Fitting a minibinder to a CheW-like domain

A site that mixes nonpolar side chains with exposed backbone poses a double problem: a binder must cover the greasy surface while replacing the hydrogen bonds that the backbone would otherwise make with water. The target here, a CheW-like domain-containing protein from the TACK group, presented such a site to a helical minibinder of 71 residues. All structures were computed rather than measured, as was every judgment that a change strengthened, weakened or preserved binding.

Target sequence: MPASERQIVTFYIGNVLCGIDVHQVREVVLFRNCMKLPKAPSFIEGLMNLRGQVVLVINLAELLELHNGENISKKRETKMKNIIIVDTPGLHIGFLVDQVVGVVRVPSSDIEKAPFTSQGIITGILKLNESLIMVMDAERIIDMIKESVGEVQLSAPKA

Starting binder: MLDFSEKEFLTSPNIRLSIPGADPEVSRRFERFFNERREQMRLLYRIHAKRGGTLREFIDIIAEFFLEQLQ

Predicted starting complex, target first:
């Protein structure tokens, strides 16, 4: 088997250690505040200005709770959260997380593939020492958000 | 305030926008700001509209966000 390596940005949501492939991450910044969007679902934190760009801030804890039925958010009320800016050309999205820990380098084979579901955000599990890291795919998260709001073009006539 | 339809908003390459009561130069900057970010604005609008929001409300929200950036 080829000895490929993955680099995973690791972070906490509540007490859960999660990860996203470093290739999907543009940068990590401190969360300060954002403008709320009226009528947005709970997993949309709001809009943030980052050096003149509009960043759509996604509350990952809320998103995971809604799709997995687990309440991992809200165990701590901290003000020093991070935003992971996703590397998406033309669409600036940030994931609000509790704390970025760092980057780990592991062989691809160390990441056990999670069972596939059409709604699954978690794509793999990495066991590192005595910790489990829930590996996510940022593109799947973004695609899920886009699908939840529908398509731009409407090909089915109503009148 | 708005002289275009929802369909025109979603499909046109550029739309004309202004901020009521603002300096014409500020309105032109808002229009450019908005049209430079069309994919993002469409996504944000779809989020807003799915929850019953109107196009007028959406434009006002983005204008407010834009004006806060000028400070």
């Amino acid at each position: 088997m080829p000895a490929s390596e993955r680099q995973i940005v690791t972070f906490y949501i509540g007490n859960v250690l999660c990860g996203i492939d470093v290739h999907q991450v543009r940068e990590v910044v401190l969360f300060r505040n954002c403008m709320k969007l009226p009528k947005a679902p709970s997993f949309i934190e709001g809009l943030m200005n980052l050096r003149g760009q509009v960043v759509l801030v996604i509350n990952l804890a809320e998103l995971l709770e809604l799709h997995n039925g687990e309440n991992i958010s809200k165990k701590r009320e901290t003000k020093m959260k991070n935003i992971i800016i996703v590397d998406t050309p033309g669409l600036h999205i940030g994931f609000l997380v509790d704390q970025v820990v760092g980057v780990v380098r592991v062989p691809s084979s160390d990441i056990e593939k999670a069972p596939f579901t059409s709604q699954g955000i978690i794509t793999g599990i990495l066991k590192l020492n005595e910790s489990l890291i829930m590996v996510m795919d940022a593109e799947r998260i973004i695609d899920m958000i886009k699908e939840s709001v529908g398509e731009v073009q409407l090909s089915a006539p109503k009148a | 305030m708005l002289d275009f339809s929802e369909k025109e908003f979603l499909t046109s390459p550029n739309i004309r926008l202004s901020i009521p009561g603002a300096d014409p130069e500020v309105s032109r900057r808002f229009e450019r700001f908005f049209n430079e970010r069309r994919e993002q604005m469409r996504l944000l609008y779809r989020i807003h509209a799915k929850r019953g929001g109107t196009l007028r409300e959406f434009i006002d929200i983005i204008a407010e966000f834009f004006l806060e950036q000028l400070q």

Each mutant was made from, and compared with, the best design so far, called the template. The starting binder served first.

The first mutant carried F65->A in helix 4, where the phenyl ring lay against target M35, L47, M48, N49 and V54. The result was a predicted loss of affinity. No reliable bound arrangement emerged, probably because a methyl group could not cover this broad, mostly nonpolar patch.

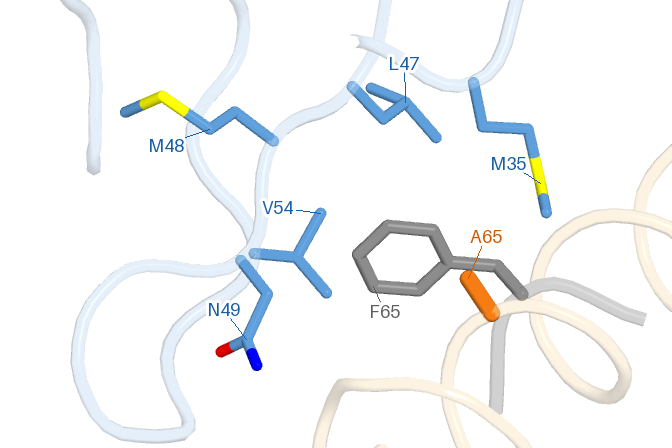
F65->A beside target M35, L47 and V54, with the old side chain gray, the new one orange and target residues blue. These views use one predicted model apiece and draw its polar contacts as dashes; the text counts only contacts that most of the models share.

Binder Q40, in helix 3, touched target V54 and hydrogen-bonded to its backbone. The Q40->E mutant was predicted to bind less strongly, and its placement was uncertain. Glutamate keeps the shape of glutamine but is charged and lacks its hydrogen-bond donor, which may have made it a poor partner for the backbone.

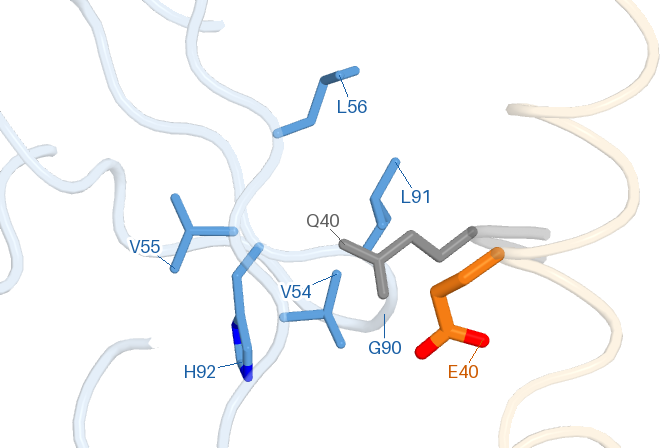
Q40->E with target V54, L91 and H92.

The change G53->Y put a large ring on a binder loop that had only grazed target K39. With it, binding was predicted to weaken. The complex could not be modelled with confidence; perhaps the loop needed the flexibility or small size of glycine.

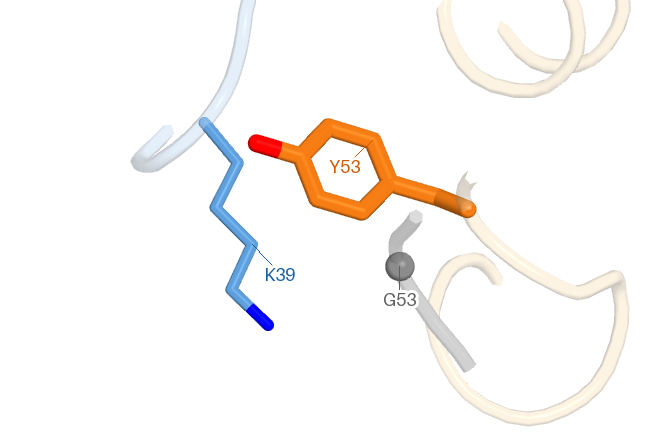
G53->Y near target K39.

The next mutant paired R37->P, at a loop residue hydrogen-bonded to the backbone of target G52, with F65->Y, which added a hydroxyl to the ring over target L47 and V54. In silico, the pair lowered predicted affinity and left the docking unresolved. Proline may have distorted the loop, or the hydroxyl may have been costly to bury.

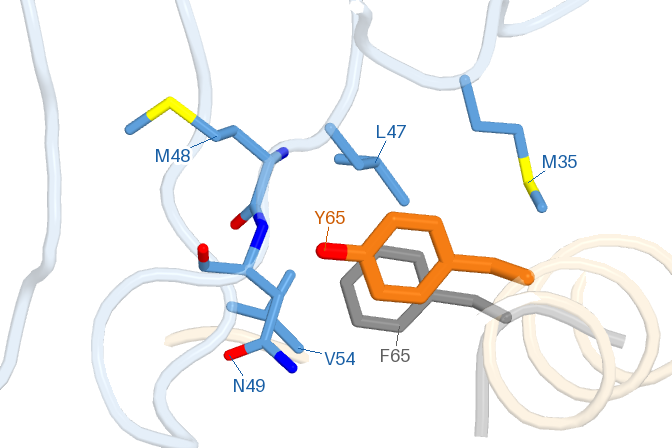
F65->Y with target M35, L47, N49 and V54.

Q40->W exchanged the amide bonded to target V54 for a bulky indole. Its computed effect on the binder was to lower affinity. No dependable contacts could be read, but the ring plausibly fitted poorly so near the target backbone.

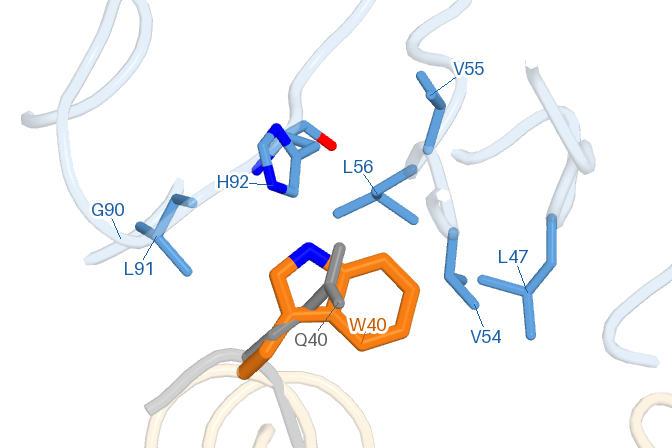
Q40->W among target V54, L56, L91 and H92.

E39->Y altered a helix 3 residue that brushed target G90, while F65->Q removed the ring from target L47 and its neighbors. Predicted binding deteriorated, with no clear bound position. A polar amide on that greasy patch was the likelier cause, although the tyrosine was not tested alone.

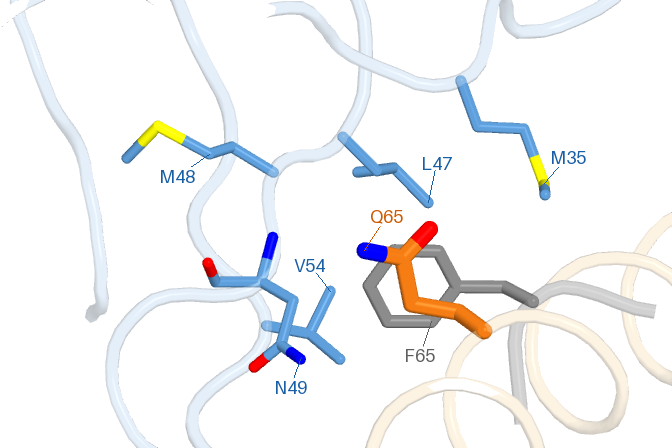
F65->Q with target L47, M48 and V54.

Binder E68, in helix 4, made only glancing contact with target M35. The mutant E68->G gave a predicted affinity loss and no trustworthy complex. So slight a contact explained little, but glycine may have loosened the helix bearing binder F65.

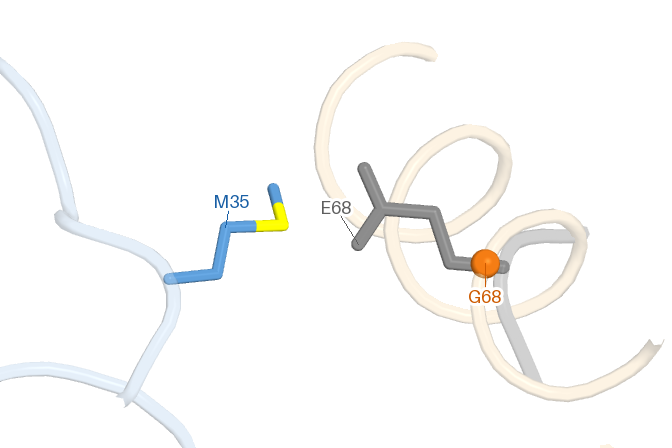
E68->G near target M35.

R51->I changed a helix 3 residue resting on target K39 and P41, and Q69->T a helix 4 residue touching target N49. The double mutant was computed to bind less strongly. Its contacts could not be established, and neither change could be singled out, though both introduced beta-branched side chains, which helices tend to disfavor. The starting binder remained the template.

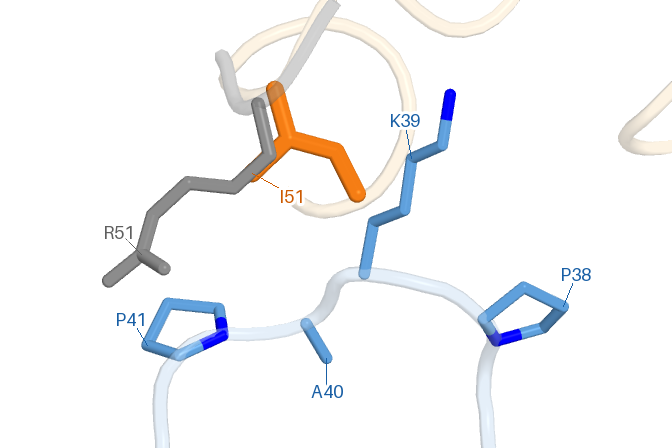
R51->I with target P38, K39 and P41.

Q69->N shortened the side chain against target N49 by one methylene while keeping its amide. With this change, predicted binding improved greatly, and the mutant became the template. Binder N69 still touched target N49 and now hydrogen-bonded to it through its own backbone. Binder L70 settled onto target N49 and G52, although binder R37 lost its bond to that glycine. The shorter side chain may have let the end of helix 4 approach more closely.

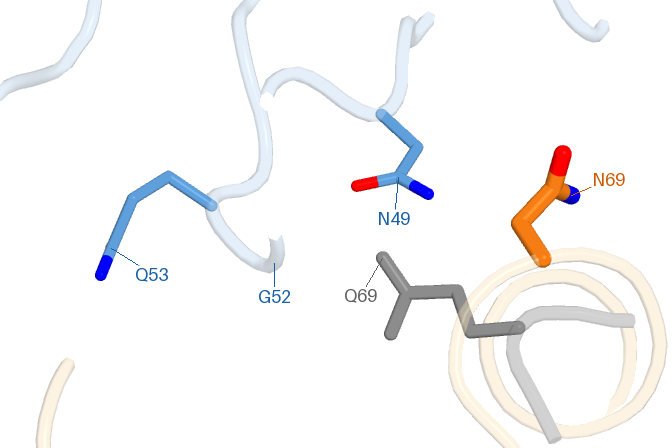
Q69->N with target N49, G52 and Q53.

R51->Y replaced the arginine on target K39 and P41 with an aromatic ring. In silico, this raised predicted affinity, and the change was carried forward. Tyrosine kept the same partners, probably offering the proline a flat face while removing a positive charge beside the lysine. Elsewhere, binder Q40 shifted its packing from target V54 to H92, and binder M41 reached target V54.

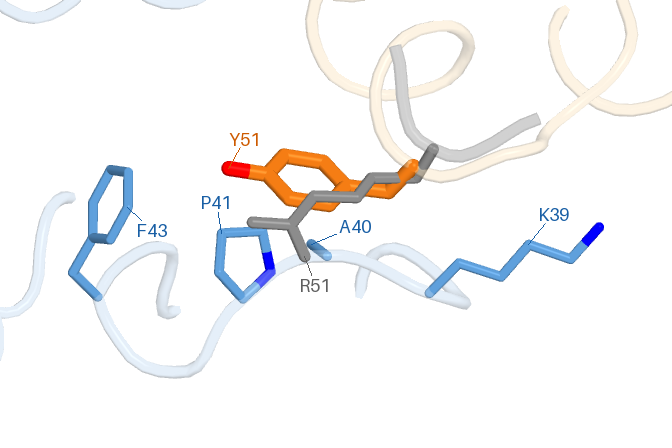
R51->Y with target K39, P41 and F43.

L10->E, at a helix 1 position with no lasting target contact, came together with R37->Q, where the arginine now only skimmed target G52, Q53 and V54. Their computed effect was to raise affinity, and both entered the template. Binder Q37 hydrogen-bonded to the backbone of target G52 and V54 and lay against Q53, although the binder lost its M41 contact and N69 backbone bond. The new bonds suggested that glutamine mattered more, but the changes were never separated.

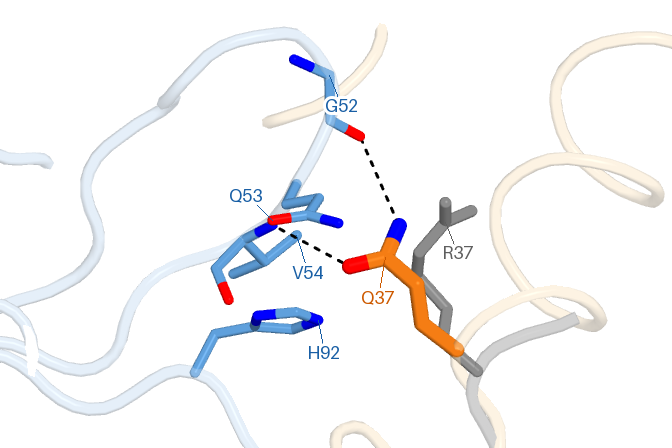
R37->Q with target G52, Q53 and V54.

Q40->A truncated a side chain that now bridged the backbones of target V54 and H92 and leaned on L91 and H92. Predicted binding deteriorated sharply. Alanine scarcely reached the target, and binder Q37 lost its bond to target G52, suggesting that the bridge also steadied its neighbors.

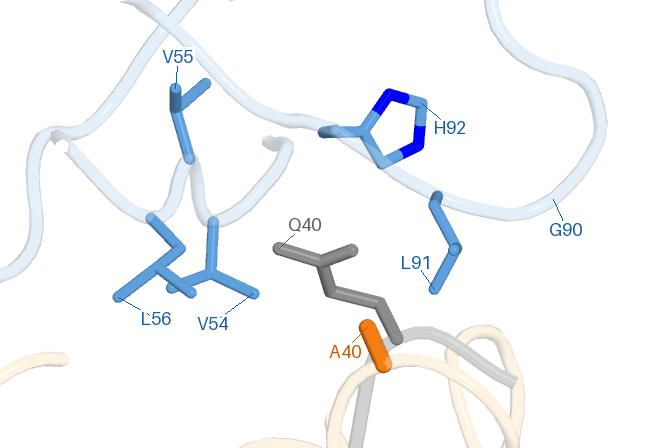
Q40->A with target V54, G90, L91 and H92.

Binder E39 lay against target G90 and L91 in this template. The mutant E39->L gave roughly equal predicted affinity and was not kept. Leucine touched the same residues, so the contact apparently did not depend on charge.

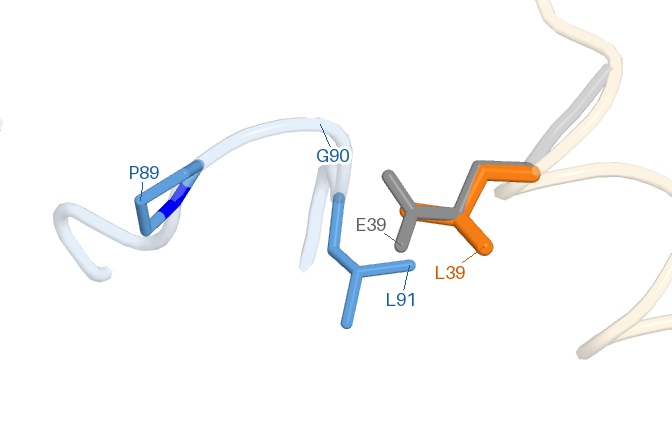
E39->L beside target P89, G90 and L91.

H48->D changed a helix 3 residue in faint contact with target L37 and P38, and F65->L changed the ring spanning target M35, L47, M48, N49 and V54. This mutant was predicted to bind less strongly. Leucine kept all the ring's partners and aspartate just reached target L37, but binder I47 parted from target L56, and binder E39 from target G90 and L91. Either looser filling of the patch or a new charge near nonpolar residues could have been responsible.

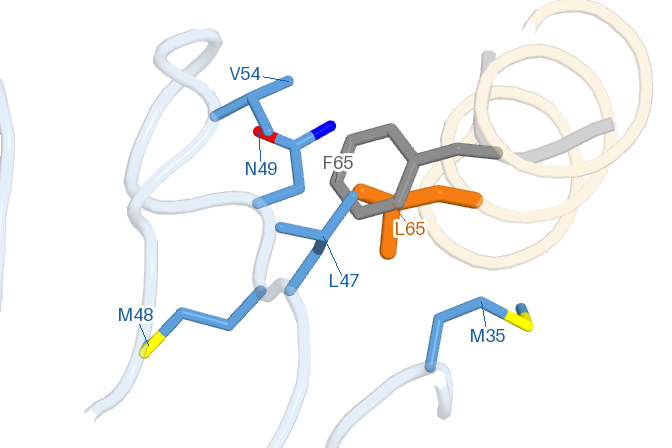
F65->L with target M35, L47 and V54.

E39->R reversed the charge beside target G90 and L91. With it, predicted binding held about steady, and the template stood. Arginine hydrogen-bonded to the backbone of target P89 but approached the like charge of target K146, so gain and penalty may have cancelled.

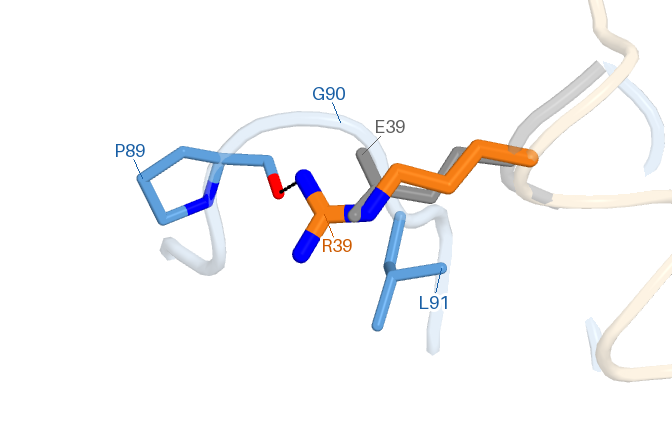
E39->R beside target P89, G90 and L91.

I61->L moved the branch point of a helix 4 side chain seated on target L37 and P38. In silico, predicted affinity was little altered, and the change was set aside. Leucine kept target P38 and traded L37 for M35, apparently an even exchange of nonpolar contacts.

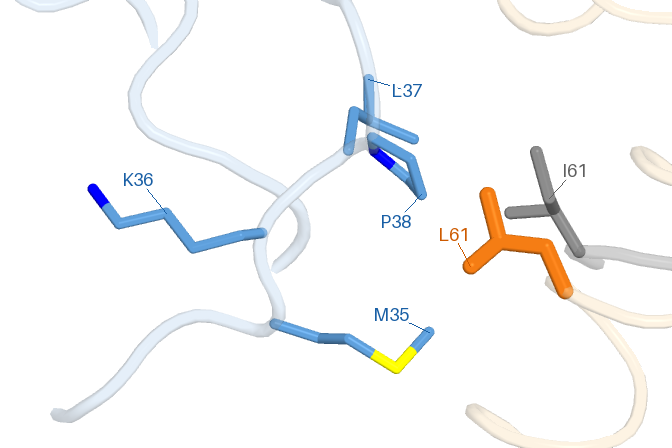
I61->L with target M35, L37 and P38.

Q40->Y put a phenol in place of the amide bridging target V54 and H92. Modelled binding deteriorated greatly. Tyrosine hydrogen-bonded to the backbone of target V54, L56 and H92, yet binder Q37 lost its bonds to target G52 and V54. The larger ring probably made its own contacts at its neighbor's expense.

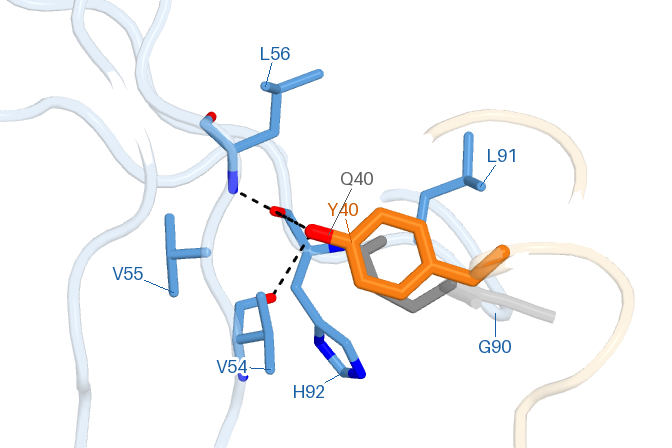
Q40->Y with target V54, L56 and H92.

The best design therefore combined L10->E, R37->Q, R51->Y and Q69->N. It had a confidently modelled interface and was predicted to bind far better than the starting binder.

Final binder: MLDFSEKEFETSPNIRLSIPGADPEVSRRFERFFNEQREQMRLLYRIHAKYGGTLREFIDIIAEFFLENLQ

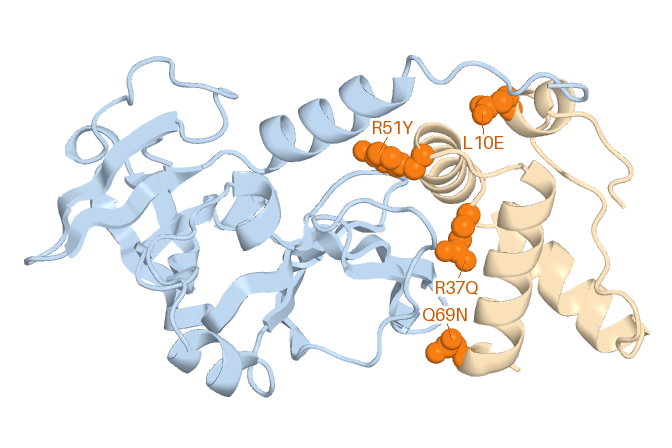
The final complex, with the target pale blue, the binder pale orange and the changed side chains as orange spheres.

For this target, the predictions favored a binder with neutral amides of suitable length: glutamine at 40 against the backbone of target V54 and H92, probably glutamine at 37 beside it, and asparagine at 69 against target N49. They favored phenylalanine at 65 over the patch around target L47, and tyrosine at 51 against target K39 and P41. Binder L43, L44 and I47 supplied further nonpolar contact but were never varied, while positions 39 and 61 tolerated the single changes tried. The predictions argued against an acidic, tiny or aromatic residue at binder position 40, tyrosine in place of the loop glycine at 53, glycine at 68, and giving up the phenyl ring at 65.